# Tuning a minibinder against a CdiI immunity protein

The surface this binder covers is a mixture of acidic and aromatic side chains. It includes a loop rich in both, the helix just before it, and a neighbouring patch of tyrosines. It belongs to a CdiI immunity protein domain-containing protein from Actinomycetota, and the binder is a helical miniprotein of 93 residues.

Target sequence: MRNVDEASELTHFLSVYYGEDFETWWSGLDQYLDDDPPEDQQELIQEIEHVLADRTRTDEQLGDLLESRGFYGYLSDTPGGYRGWLEEIARRVRAHLADA

Starting binder: MKKLTKEEKREFYKERRENGGPIAKFRQNLAEVAREYLKEHGGKAPEFSEEAREKVLKKSTLAQRSVFKYIAHRLGVPAESIISIYIEADVLQ

Predicted starting complex, target first:
């Protein structure tokens, strides 16, 4: 299905919480976790893990993917880059779900 | 004052993506200004002090700083060049 990515939880996460102004790399995540239920949070983890499973994707290709889904952050000059940010997002969502 | 439901948020942000929200408009406009400036000036940015650029950065959000870096990457220049073009364009208004 060609349209699954447009309705995806990852696209919702990026475009709503990182597609407008944001103050820190984590403020959008904090708002997302307050807003959305555990079922959606688990879906977000699964989509992130799917994206990260492609080890052939360069960090620049990963950045292009996130941008196409509404992400306005620039991470190429940070330690860990786009991959590191997504890994930390998934880690924090998983920790949040475990504390529920 | 009002909390939006998830569906209301999706619709609100879908409309902003289609019509261009403030960050999208900032990036689009600055990218065009920067491209045009560099073309007209042989790839050279205007000269401003480090202090002038630091003032801009102190007032910028992380999203805005990301826009400077994104445009710089796409145009193959340092982020400082984009910040300097931004200062020049803002002063000339």

At the start, the binder's first helix lies against target E9, H12 and V16. Its second helix meets target E20, D21, E67 and Y72, while its fourth runs from the target's F22–W25 stretch to Y74 and D77.

All structures and binding outcomes here come from computation, and none has been measured. Each mutant is built on and compared with the reference, the best design so far. Mutations always refer to the binder.

## Mutant 1: K9→R + L62→I + A63→S

Predicted affinity is essentially unchanged, so the starting design remains the reference. R9 adds salt bridges to target D35 and D36, and S63 adds hydrogen bonds to target D21 and the F22 backbone. I62 covers the same residues as leucine, but its backbone hydrogen bond moves from target F22 to E23. Binder I23 also loses contact with target D21, so gains and losses may cancel.

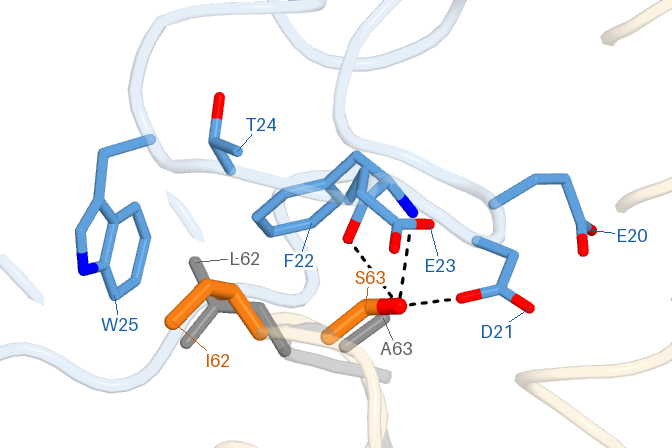
L62→I and A63→S beside target E20–W25, with old side chains gray, new ones orange and target residues blue. Here and below, any dashes link polar atoms that lie close in one sampled model; the description keeps to bonds found in a majority of the models.

## Mutant 2: G21→M + K69→E

This pair is predicted to bind far more weakly, and no reliable complex emerges. K69 rests on target Y74 and forms a salt bridge with D77, so glutamate would put like charges together. G21 has no steady target contact, although its loop may need glycine's flexibility.

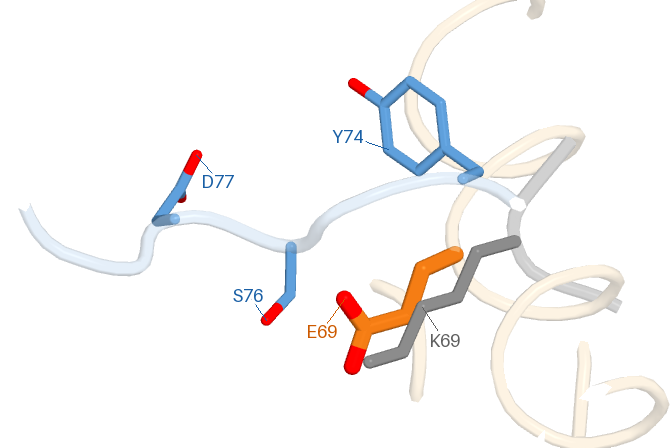
K69→E with target Y74, S76 and D77.

## Mutant 3: L62→N + K69→M

Predicted affinity is much lower, with no trustworthy placement of the binder. L62 normally lies across target F22 through W25, a job that probably suits a small polar asparagine poorly. Methionine at 69 could still touch target Y74 but cannot pair with D77.

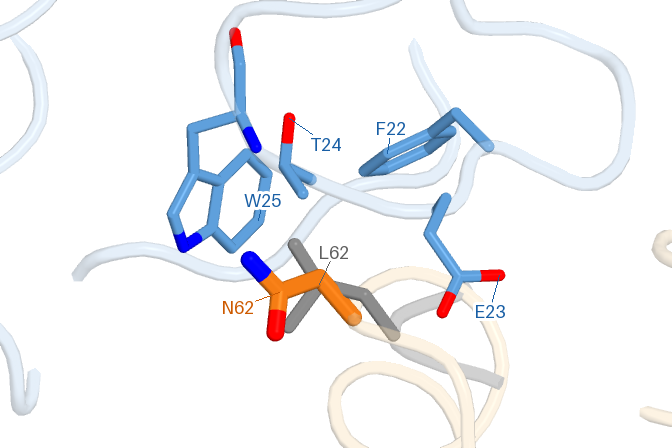
L62→N with target F22, E23, T24 and W25.

## Mutant 4: Y13→K + A63→V

The mutant is far inferior by the score, and its position on the target is uncertain. Y13 covers target V16, a nonpolar contact that lysine may not replace. A63 sits close enough to hydrogen-bond with target F22, backbone to backbone, and a branched valine could crowd that approach.

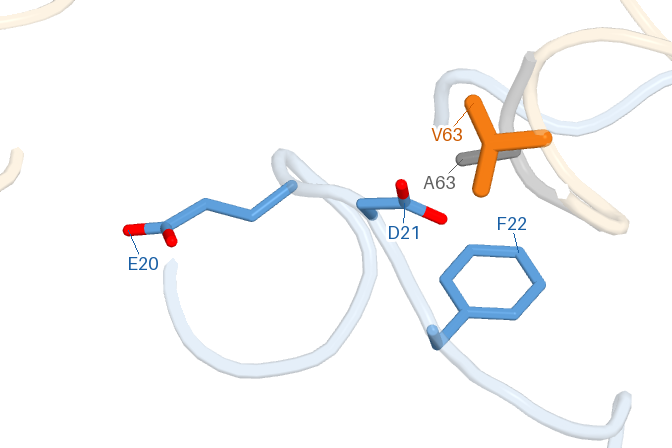
A63→V with target E20, D21 and F22.

## Mutant 5: A63→S + K69→N

This design is predicted to bind more tightly and becomes the reference. Serine keeps alanine's backbone bond to target F22 and adds hydrogen bonds to D21 and the F22 backbone. N69 stays against target Y74, trading the D77 salt bridge for a hydrogen bond. Elsewhere, binder S66 loses contact with target G73, and binder Y70 loses its bond to target E67.

The small hydroxyl is a plausible source of the gain, but it is not isolated here, and mutant 1 carried it without improving.

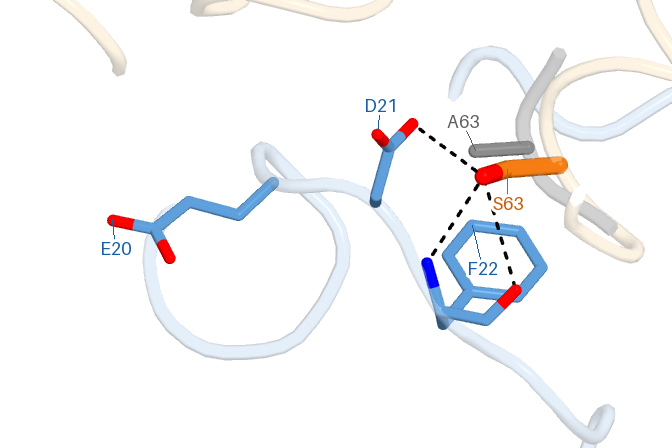
A63→S with target E20, D21 and F22.

## Mutant 6: K3→L + S63→R

Predicted affinity drops sharply, leaving no dependable model of the complex. K3 touches target D35 and hydrogen-bonds to the D34 backbone, which leucine's side chain cannot do. Arginine might seem a good partner for target D21, but it is probably too large for the space that S63 occupies.

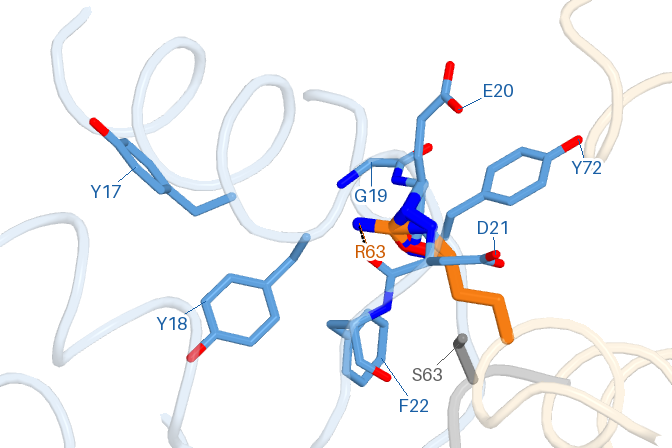
S63→R with target Y17–F22 and Y72.

## Mutant 7: I23→L + Y70→Q

By the score, this mutant is greatly inferior, and it finds no convincing binding mode. I23 lies along target G19, E20 and D21, with a backbone bond to G19, so even a change of branching could matter. Glutamine at 70 also removes an aromatic ring from against target Y74.

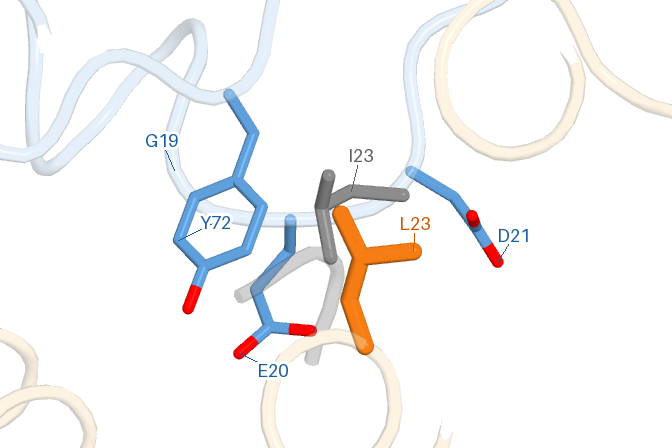
I23→L with target G19, E20, D21 and Y72.

## Mutant 8: P22→Q + Y70→Q

Binding is predicted to be much weaker, and the docking is unreliable. P22 rests against target E20, and Y70 against target Y74. Sharing Y70→Q with mutant 7 casts suspicion on the lost ring, though that mutation is not tested alone.

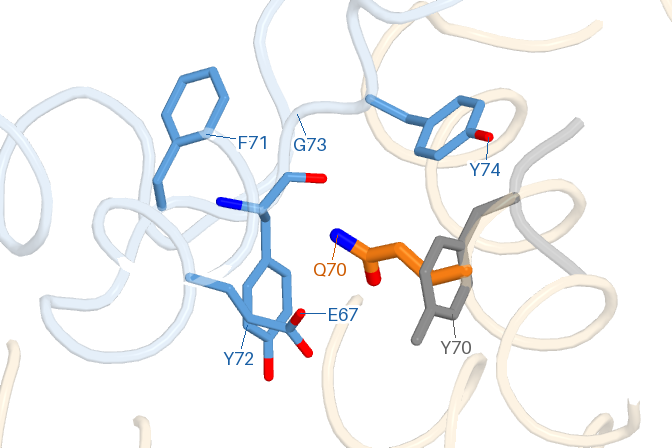
Y70→Q with target E67 and F71–Y74.

## Mutant 9: K6→N + T61→V + H73→S

The trio has far lower predicted affinity and no well-defined complex. Asparagine cannot keep K6's salt bridge with target E9. Valine removes T61's hydroxyl beside the acidic target residues D21 and E23, and serine is probably too short to replace H73 against target Y74. Any of these could contribute.

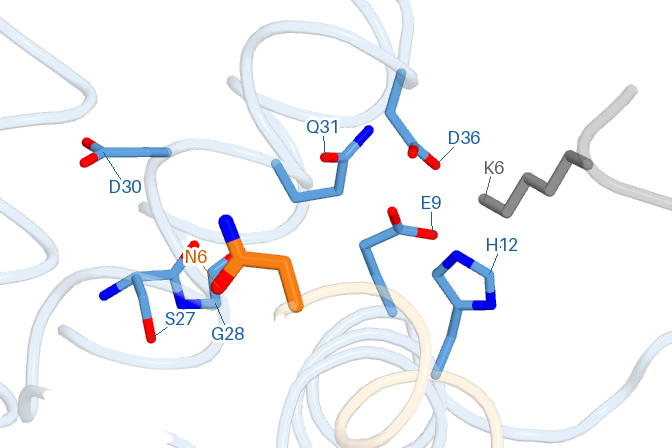
K6→N laid onto the reference's pose, with target residues including E9, H12 and D36.

## Mutant 10: K6→R + R17→K + S63→R

This combination is predicted to bind far more weakly, with no credible placement. The first two mutations preserve charge: K6 pairs with target E9, while R17 only grazes target S15. Crowding by arginine at 63, shared with mutant 6, is the likelier explanation.

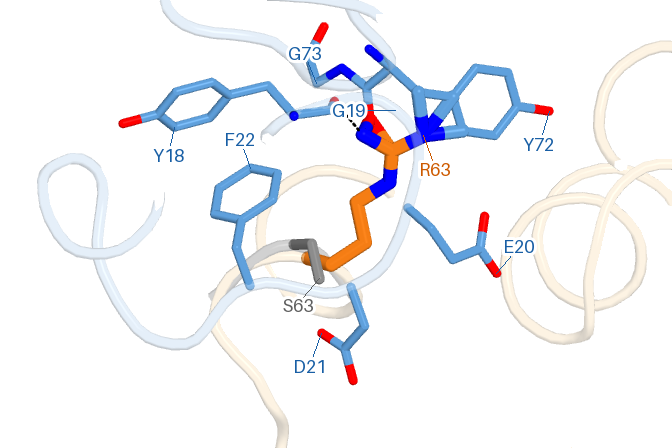
S63→R with target Y18–F22, Y72 and G73.

## Mutant 11: R17→K + P22→G + R27→I

Predicted affinity is again much lower, and the interface cannot be modelled with confidence. R27 forms a salt bridge with target E67 and leans on Y72, and isoleucine removes that charge. Glycine gives up P22's side chain against target E20 and may loosen the second helix. R17 has little contact to lose.

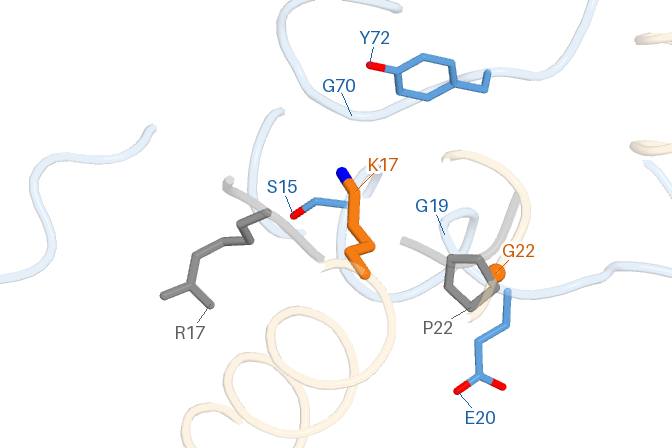
R17→K and P22→G laid onto the reference's pose, with target S15, G19, E20, G70 and Y72.

## Mutant 12: N69→F + H73→N

The pair is far inferior by the score and yields no reliable structure with the target. Both original residues touch target Y74. Phenylalanine offers a ring but cannot make N69's hydrogen bond to target D77, while asparagine takes away the ring at 73.

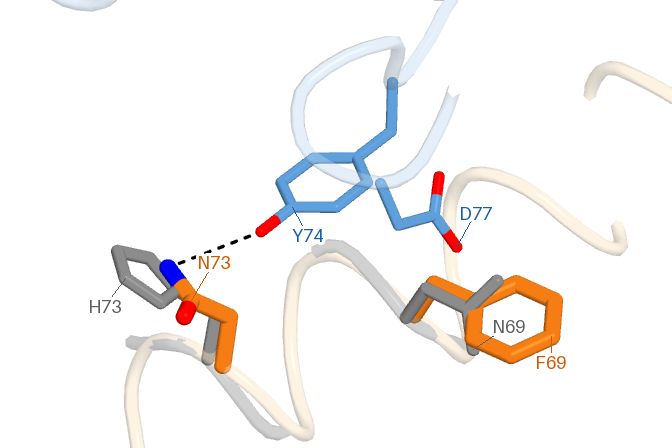
N69→F and H73→N with target Y74 and D77.

## Mutant 13: K6→I + R27→Q

Predicted affinity is lower, although the complex still forms in the model. I6 makes no lasting contact, and Q27 only brushes target Y72, so the salt bridges to target E9 and E67 are both gone. Binder K3 also lets go of target D34 and D35. A new contact between binder F12 and target V16 apparently cannot make up for these losses.

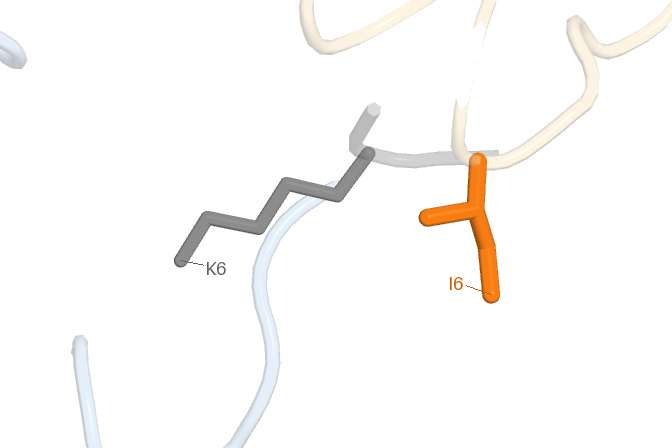
K6→I with the old binder laid onto the new pose, and no target residue near enough to draw.

## Mutant 14: K3→E + G20→A + Y70→R

This mutant is predicted to bind much more weakly and has no settled position on the target. Glutamate at 3 would bring negative charge toward target D34 and D35. G20 lightly touches target G19, G70 and Y72, where a methyl might intrude, and arginine removes the binder's Y70 ring from target Y74.

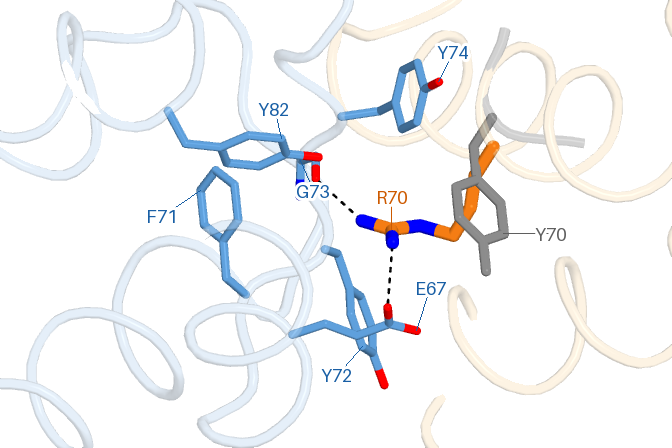
Y70→R with target E67, F71–Y74 and Y82.

## Mutant 15: Q64→N + S66→M

A large fall in predicted affinity comes with an uncertain binding mode. Q64 has only a glancing contact with target D21. S66 hydrogen-bonds to the target's Y74 backbone, so replacing its hydroxyl with a long nonpolar chain seems the more disruptive mutation.

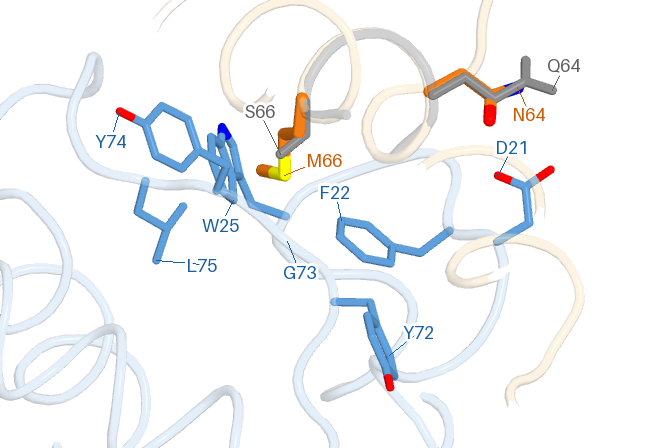
S66→M and Q64→N with target D21, F22, W25 and Y72–L75.

## Mutant 16: K9→Y + P22→K

The score puts this pair about level with the reference, which stays mutant 5. There, K9 only skims target Y17 and D35, whereas Y9 lies on H12 and V16 and hydrogen-bonds to Y17. K22 keeps proline's contact with target E20 and adds a backbone bond to G19. Binder I23 also reaches target Y72, and binder S66 touches target W25 and Y74. The contacts do not explain why these additions bring no gain.

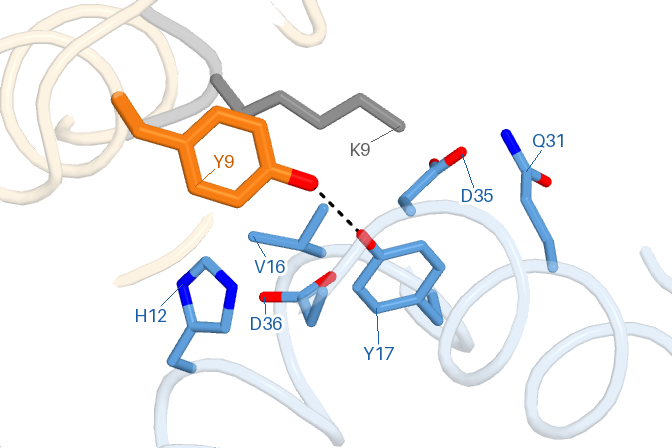
K9→Y with target H12, V16, Y17, Q31, D35 and D36.

## Mutant 17: K3→G + K6→R + N69→K

Predicted affinity is higher, and all three mutations carry forward into a new reference. Where K6 reached only target E9, R6 forms salt bridges with E9, D40 and E43. Its broad guanidinium group plausibly suits this acidic cluster. The restored K69 turns the hydrogen bond with target D77 back into a salt bridge, while G3 gives up the contacts with target D34 and D35.

The credit cannot be divided, but the result suggests that K6→R was not the trouble in mutant 10.

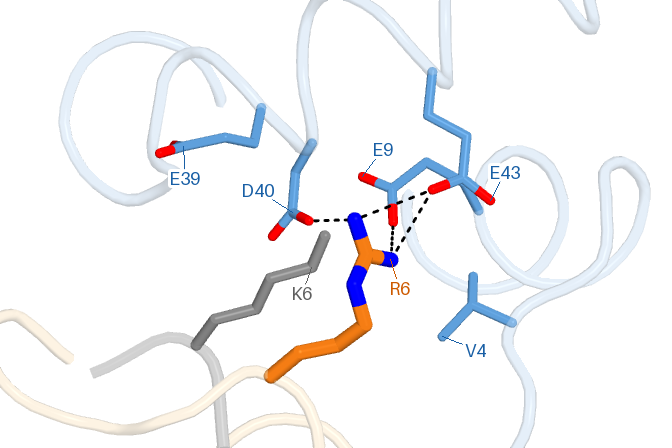
K6→R with the old binder laid onto the new pose, near target V4, E9, E39, D40 and E43.

## Mutant 18: P22→Q + A24→M

This pair is superior by the score and takes over as the reference. Q22 keeps the contact with target E20 and adds hydrogen bonds to G19, E20 and the D21 backbone. Unlike proline, it has a backbone NH to donate. M24 puts a larger nonpolar side chain where alanine met target Y72, and binder I23 now touches target F22.

Either mutation may drive the gain, since K22 also bonded to target G19 without improving mutant 16. Q22's tolerance here points further toward Y70→Q as the problem in mutant 8.

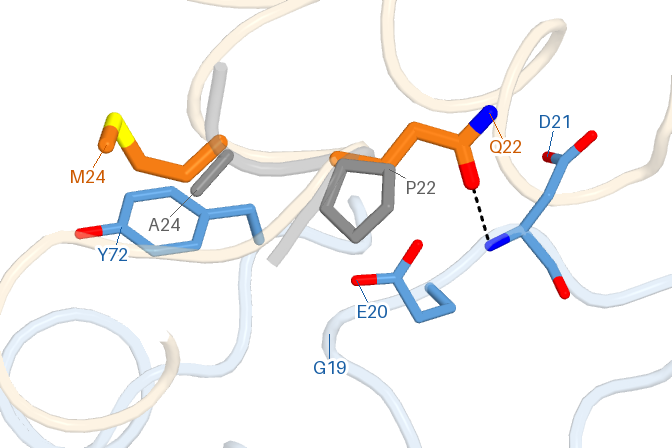
P22→Q and A24→M with target G19, E20, D21 and Y72.

## Mutant 19: R10→F + I23→Q + S63→D

Predicted affinity is far lower, with no reliable complex, so the reference stands. R10 pairs with target E9 and rests on H12, and phenylalanine forfeits the charge. Glutamine makes position 23 polar where isoleucine fits against target G19–F22 and Y72. Aspartate at 63 would face target D21, probably replacing a hydrogen bond with repulsion.

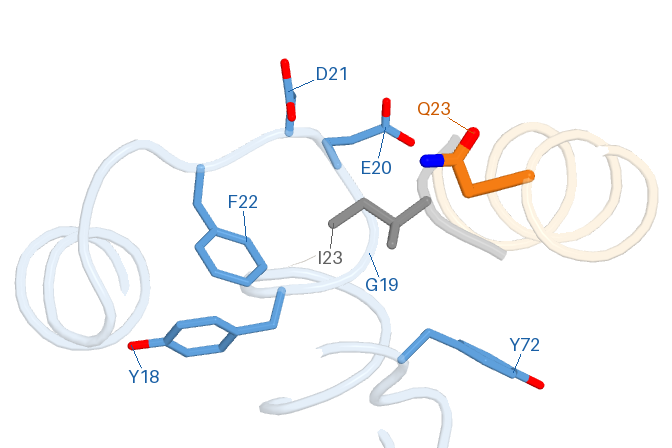
I23→Q laid onto the reference's pose, with target Y18–F22 and Y72.

## The final design

Mutant 18 is the best overall. It differs from the start by K3→G + K6→R + P22→Q + A24→M + A63→S, and is predicted to bind far more tightly, through a confidently modelled interface.

Final binder: MKGLTREEKREFYKERRENGGQIMKFRQNLAEVAREYLKEHGGKAPEFSEEAREKVLKKSTLSQRSVFKYIAHRLGVPAESIISIYIEADVLQ

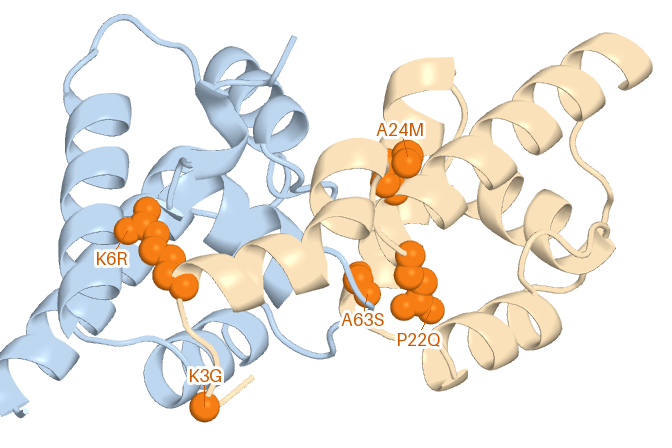
The final complex, with the target pale blue, the binder pale orange and side chains that differ from the start as orange spheres.

## What this target wants

Because mutations came in groups, the preferences at single positions are inferences. At the centre, the predictions favor a close fit to the target's G19–W25 loop. The binder supplies hydrogen bonds from Q22, nonpolar bulk from I23 and L62, and small hydroxyl-bearing side chains at T61 and S63.

Around that centre, they favor positive charge facing the target's acids: binder R6 at E9, D40 and E43, R10 at E9, R16 at E20 and R27 at E67. Lysine or asparagine at 69 can engage target D77. The target's tyrosines suit nonpolar or ring-shaped partners, with binder M24 on Y72, and binder Y70 and H73 on Y74. Binder S66 bonds to the Y74 backbone, and binder Y13 covers target V16.

The predictions argue against bulk at binder positions 63 and 66, against removing the ring at 70, and against stripping positive charge from 6 and 27 together. They also disfavor placing acidic side chains opposite the target's aspartates.